Designing a minibinder for gas vesicle protein C

The target is gas vesicle protein C from Microcystis, or possibly one domain of it. This protein reinforces the gas-filled compartments that help the cells float.

Target sequence: MPNEFVPSDAELQHHINQLEAKAAAHQAEANKYSEMAKGASDQERKALIEKAKQEYRDAQNCRSQANDLRKLLKQRQDQQRQKFSEATKEVMKAREEVNRQKNDGTKERLKSEKDHQVQSILKDKKEREEAARQKTLEEQRQKQMQEVARNAASLSQQPMTQLPSNQRTQG

Starting binder, 66 residues: MTEFERASILIRAAYLAFRARMKRKGKLSDDLQDELELQYYKAASRETIPALRAFERWMAREARRH

The site is a helical surface where the target's I49, A52 and Y56 lie among basic residues, including K46, K53, R57, R63 and K71, and polar ones such as Q27, Q60 and N67. All structures and effects here come from comparing computed predictions, with nothing measured. Mutations always refer to the binder, and each step is compared with the current lead, initially the starting design.

1. E35V/E37P replaces two glutamates in helix 2 that form salt bridges with the target's R45 and K53, respectively. Is the predicted result a gain, a loss or neutral? A large loss, with no reliable placement on the target. Both charge pairs become impossible, and proline may also distort the helix.

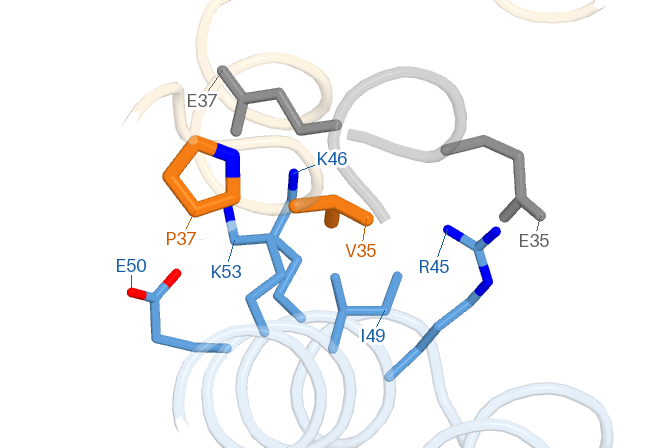
E35V/E37P overlaid on the lead's pose near target R45 and K53, with old side chains gray, new ones orange and target residues blue. The close-ups each come from a single predicted structure, whose polar contacts are dashed; the discussion ignores those that don't recur across predictions.

2. E37Y/Y41I changes the glutamate paired with target K53 and the tyrosine resting against target K53, Y56 and R57. Does the prediction make this a help, a hindrance or neither? A major hindrance, leaving the binding position uncertain. Losing the charge or the flat ring could each be responsible.

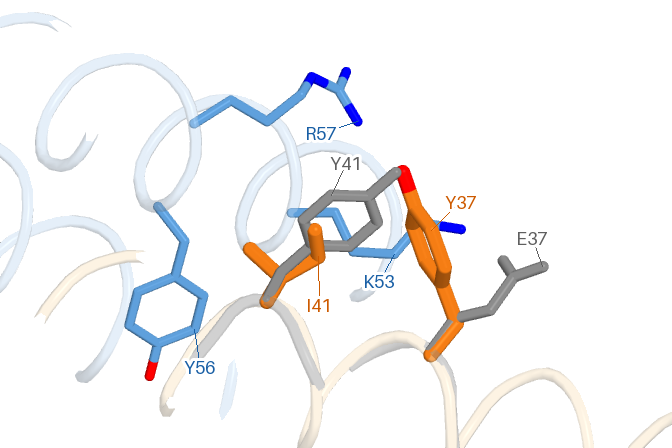
E37Y/Y41I superimposed on the lead's pose beside target K53, Y56 and R57.

3. F4A/S45E alters F4, which grazes target N67, and S45, which lies against target Y56 and has a backbone hydrogen bond to target R63. Is the variant predicted to bind more strongly? No, far more weakly, and no convincing complex emerges. Glutamate may be too big for the serine's place, though the missing phenylalanine could also matter.

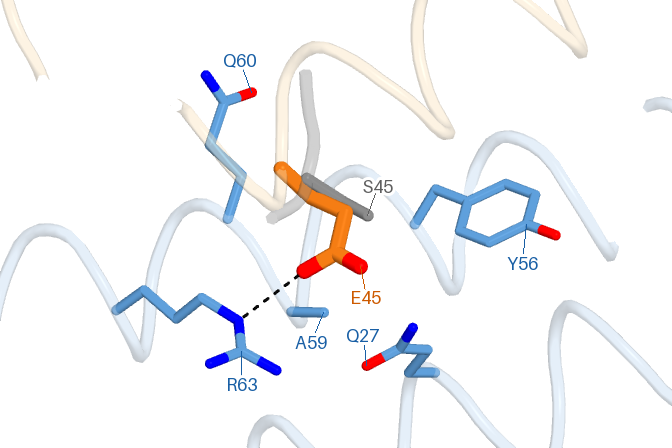
S45E among target Q27, Y56, Q60 and R63.

4. E37Y/A44Y puts tyrosines in place of the partner of target K53 and an alanine that brushes target Q60. Is predicted binding lost? Yes, it declines sharply, without a dependable docking arrangement. The salt bridge to K53 is again impossible, and a large ring at 44 may add crowding.

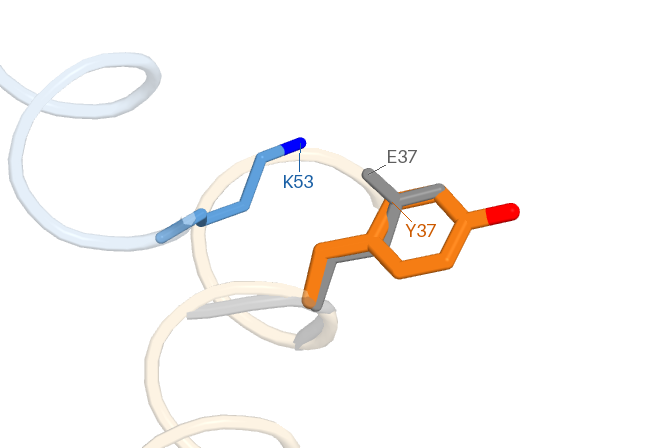
E37Y near target K53, overlaid on the lead's pose.

5. S45K/R46Y replaces the serine contacting target Y56 and R63, and an arginine lightly touching target Q27 and R63. What happens to predicted binding? It deteriorates greatly, and the binder finds no clear seat. As in step 3, a long, charged side chain at 45 may fit poorly, but the tyrosine's share is unknown.

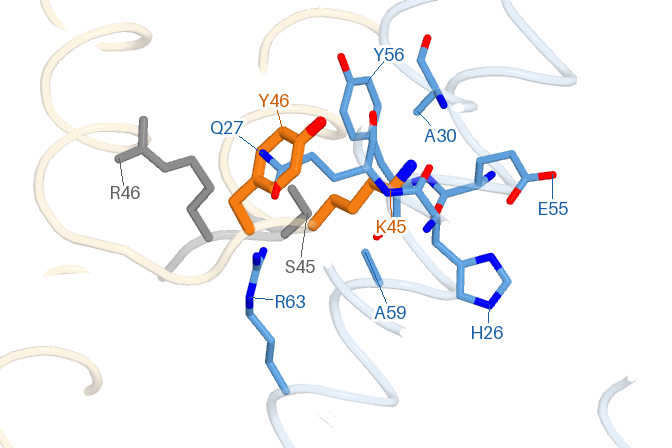
S45K/R46Y laid onto the lead's pose near target Q27, Y56 and R63.

6. K42E/R46K changes a lysine lying against target Y56 and the arginine at the edge of target Q27 and R63. Is this expected to be a worse binder than the current lead? Yes, much worse, with no trustworthy pose. Lysine's long hydrocarbon stem may cover the Y56 ring better than glutamate can, although the mutations are not separated.

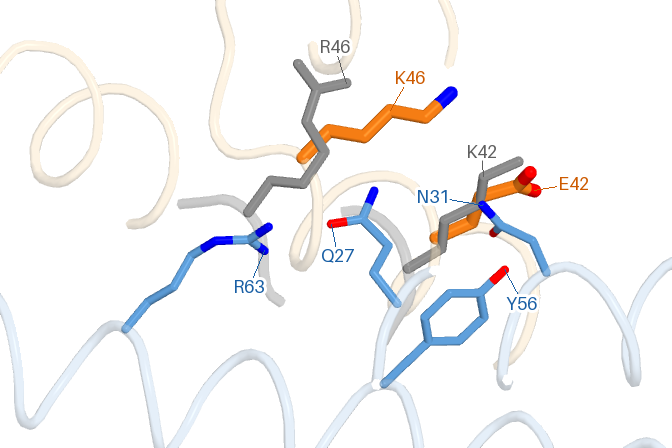
K42E/R46K with target Q27, N31, Y56 and R63.

7. A44L/R46L places leucines where the binder only skims the target, at Q60 for A44 and at Q27 and R63 for R46. Is that a predicted gain, a loss or neutral? A gain, and both mutations carry forward in the new lead. The leucines keep the same light contacts. Elsewhere, binder D34 gains a salt bridge to target R45 and contact with target I49, and binder E47 settles against target Q60, while binder L38 loses contact with target Y56. Leucine suits a helix, and removing a positive charge near target R63 may ease repulsion, but neither mutation can be credited alone.

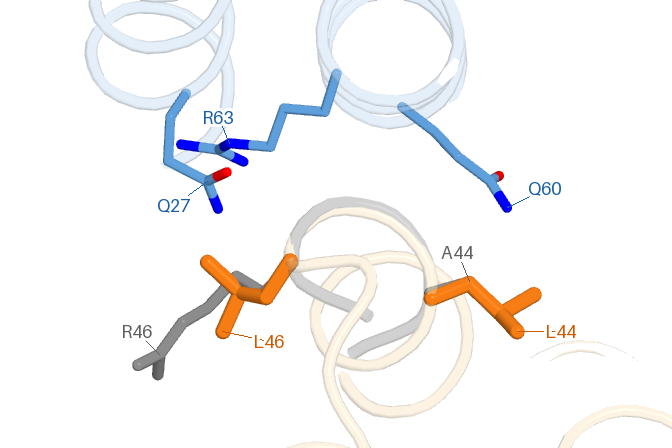
A44L/R46L beside target Q27, Q60 and R63.

8. E5D/I49E alters binder E5 in helix 1 and binder I49 in helix 3, neither of which steadily touches the target in the current lead. Is the computed verdict help, hindrance or neither? A severe hindrance, with the complex left poorly defined. The contacts do not explain it.

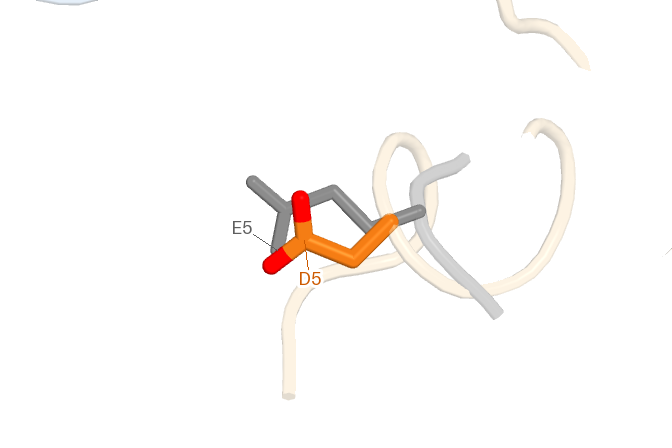
E5D overlaid on the lead's pose, with no target residue near enough to draw.

9. Y41H/I49E changes the tyrosine against target K53, Y56 and R57, along with the binder's noncontacting I49. Is stronger binding predicted? No, it appears far weaker, and the placement is unreliable. Steps 8 and 9 share I49E, which raises suspicion about it in this lead without isolating it.

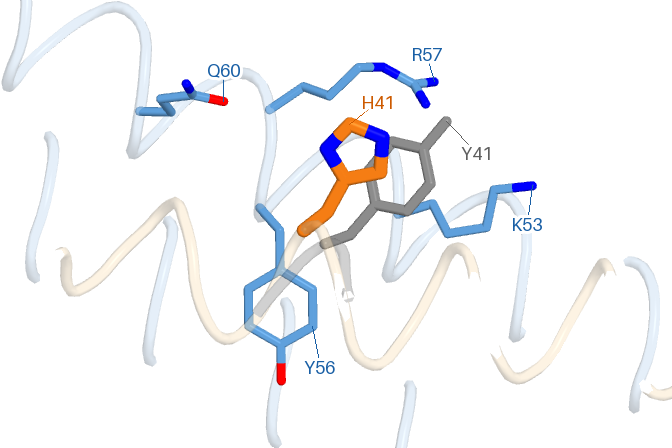
Y41H with target K53, Y56, R57 and Q60.

10. S29T/Y41H changes a loop serine with no steady target contact and the same tyrosine against target K53, Y56 and R57. Is binding lost in the prediction? No, it is roughly preserved, and the lead stays. T29 makes no lasting contact, while H41 keeps target K53 and Y56 but not R57. A smaller aromatic ring apparently can do much of the tyrosine's job.

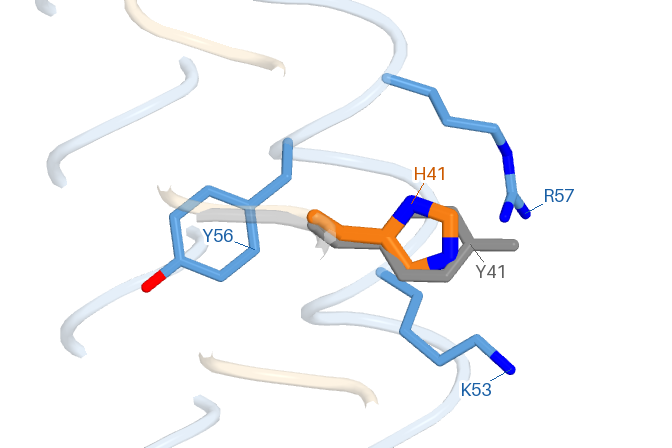
Y41H against target K53, Y56 and R57.

11. E37R/K42R substitutes arginines for the glutamate bridging to target K53 and the lysine against target Y56. What becomes of predicted binding? It falls steeply, and no credible pose remains. Reversing the charge at 37 probably turns attraction to K53 into repulsion, though the bulkier tip at 42 may contribute.

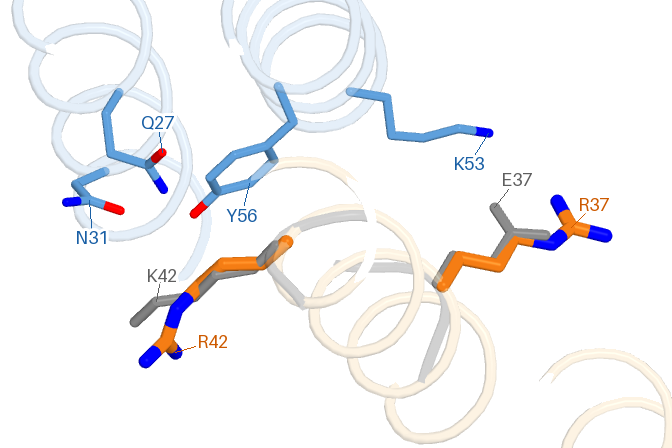
E37R/K42R superimposed on the lead's pose near target Q27, N31, K53 and Y56.

12. E37Y/L44Y replaces the partner of target K53 and the leucine grazing target Q60. Is the modelled binder worse than the current lead? Yes, by a wide margin, with its position unresolved. This echoes step 4 and again points to the lost charge pair, without clearing the tyrosine at 44.

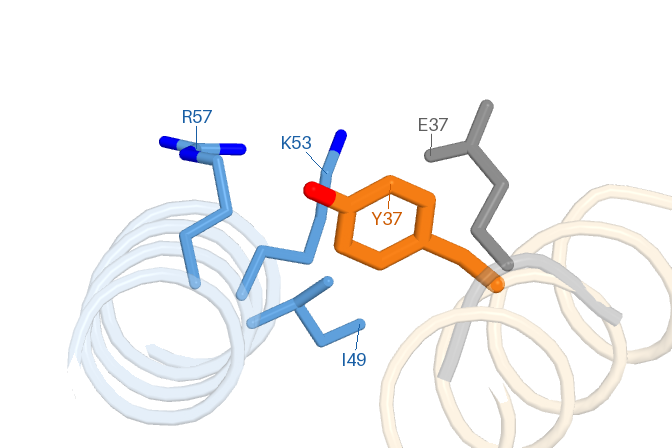
E37Y overlaid on the lead's pose beside target I49, K53 and R57.

13. Y41F/S45D alters the tyrosine against target K53, Y56 and R57, and the serine that now hydrogen-bonds to target Q27 besides contacting Y56 and R63. Should the prediction be called a gain, a loss or neutral? A heavy loss, with no dependable complex. Phenylalanine keeps a ring, so suspicion leans toward aspartate: even a short charged group may not suit the serine's snug position. The missing tyrosine hydroxyl remains a possible factor.

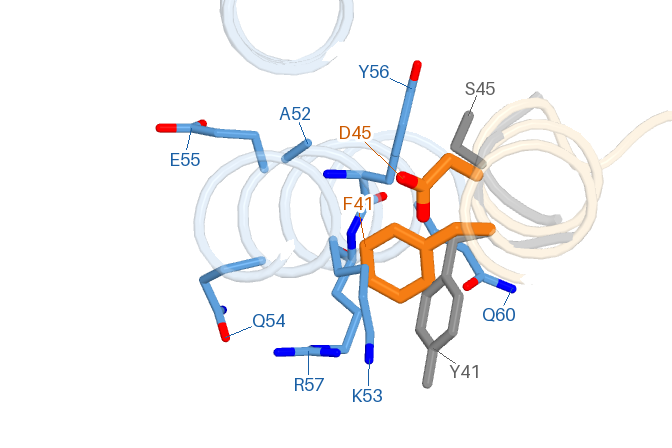
Y41F/S45D laid onto the lead's pose near target K53, Y56, R57 and Q60.

14. Y41R/E47Q changes that tyrosine and a loop glutamate that hydrogen-bonds to target Q60 and lies against Q60, R63 and S64. Is it expected to help, hinder or do neither? It hinders greatly, and the docking becomes uncertain. Arginine at 41 would put a positive charge beside target K53 and R57, a plausible cause, though E47Q is not tested alone.

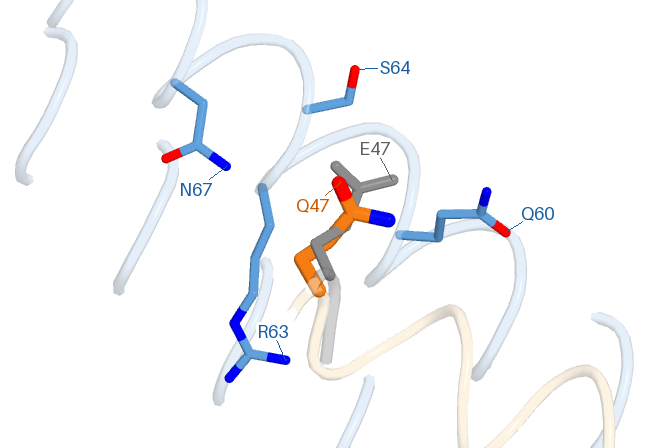
E47Q beside target Q60, R63, S64 and N67.

15. E35L/E47A replaces E35, which by now has no steady target contact, and the loop glutamate touching target Q60, R63 and S64. Is this variant predicted to bind more strongly? Yes, much more strongly, and it becomes the current lead with both mutations. L35 lightly touches target I49, A47 makes no steady contact, and the binder shifts. Binder T2 now hydrogen-bonds to target N67 and nestles against N67 and K71. Binder D31 and D34 lose their salt bridges to target R45, and D34 leaves target I49. The benefit plausibly comes from this reseating, which either mutation could drive.

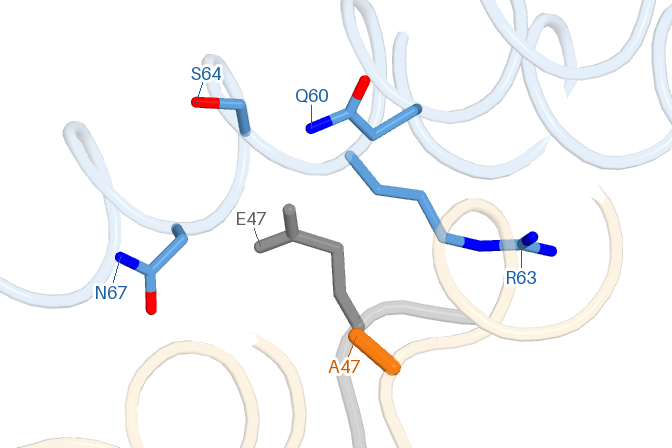
E47A with target Q60, R63, S64 and N67.

16. Y41H/I49E returns on this lead, where Y41 still rests on target K53, Y56 and R57 and binder I49 has no steady contact. Is predicted binding lost? No, it stays about level, and the lead is unchanged. H41 keeps all three contacts and E49 makes none, while binder E5 stops lying against target K71. The contrast with step 9 suggests that tolerance for a mutation depends on the rest of the design.

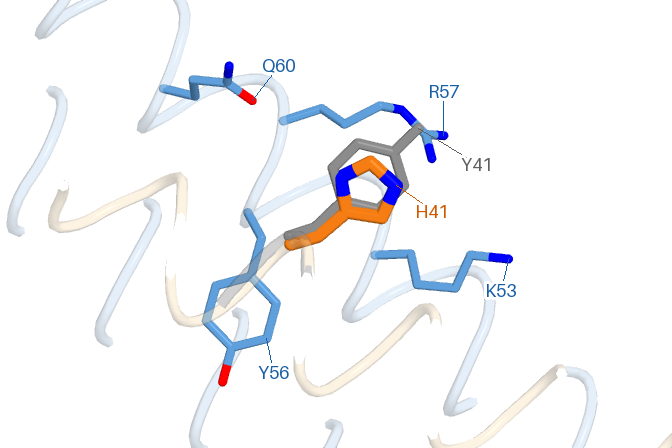
Y41H among target K53, Y56, R57 and Q60.

The best design comes from step 15 and carries E35L/A44L/R46L/E47A. It has a confidently modelled interface and is predicted to bind far better than the start.

Final sequence: MTEFERASILIRAAYLAFRARMKRKGKLSDDLQDLLELQYYKALSLATIPALRAFERWMAREARRH

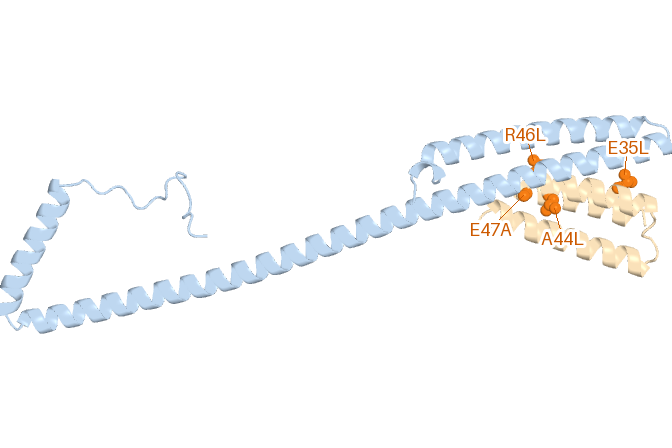
The final complex, with the target pale blue, the binder pale orange and side chains that differ from the start as orange spheres.

What does this target want from a binder? The predictions favor a helix that covers target I49, A52, K53 and Y56 with hydrophobic L38, an aromatic ring at 41 (tyrosine, or sometimes histidine) and the stem of K42. Acidic binder residues meet the target's lysines: E37 pairs with K53, D34 with K46 and E5 with K71, although D34 also sits near the like charge of target E50. A small, neutral serine at 45 fits among target Q27, Y56, Q60 and R63, flanked by binder leucines at 44 and 46. Binder T2 and F4 extend the interface around target N67, and L35 is favored together with A47.

The predictions argue against removing the acid at 37, putting a charge at 45, or using arginine at 41 or tyrosine at 44. Replacing K42 also looks risky. Every mutation came paired with another, so these preferences remain inferences.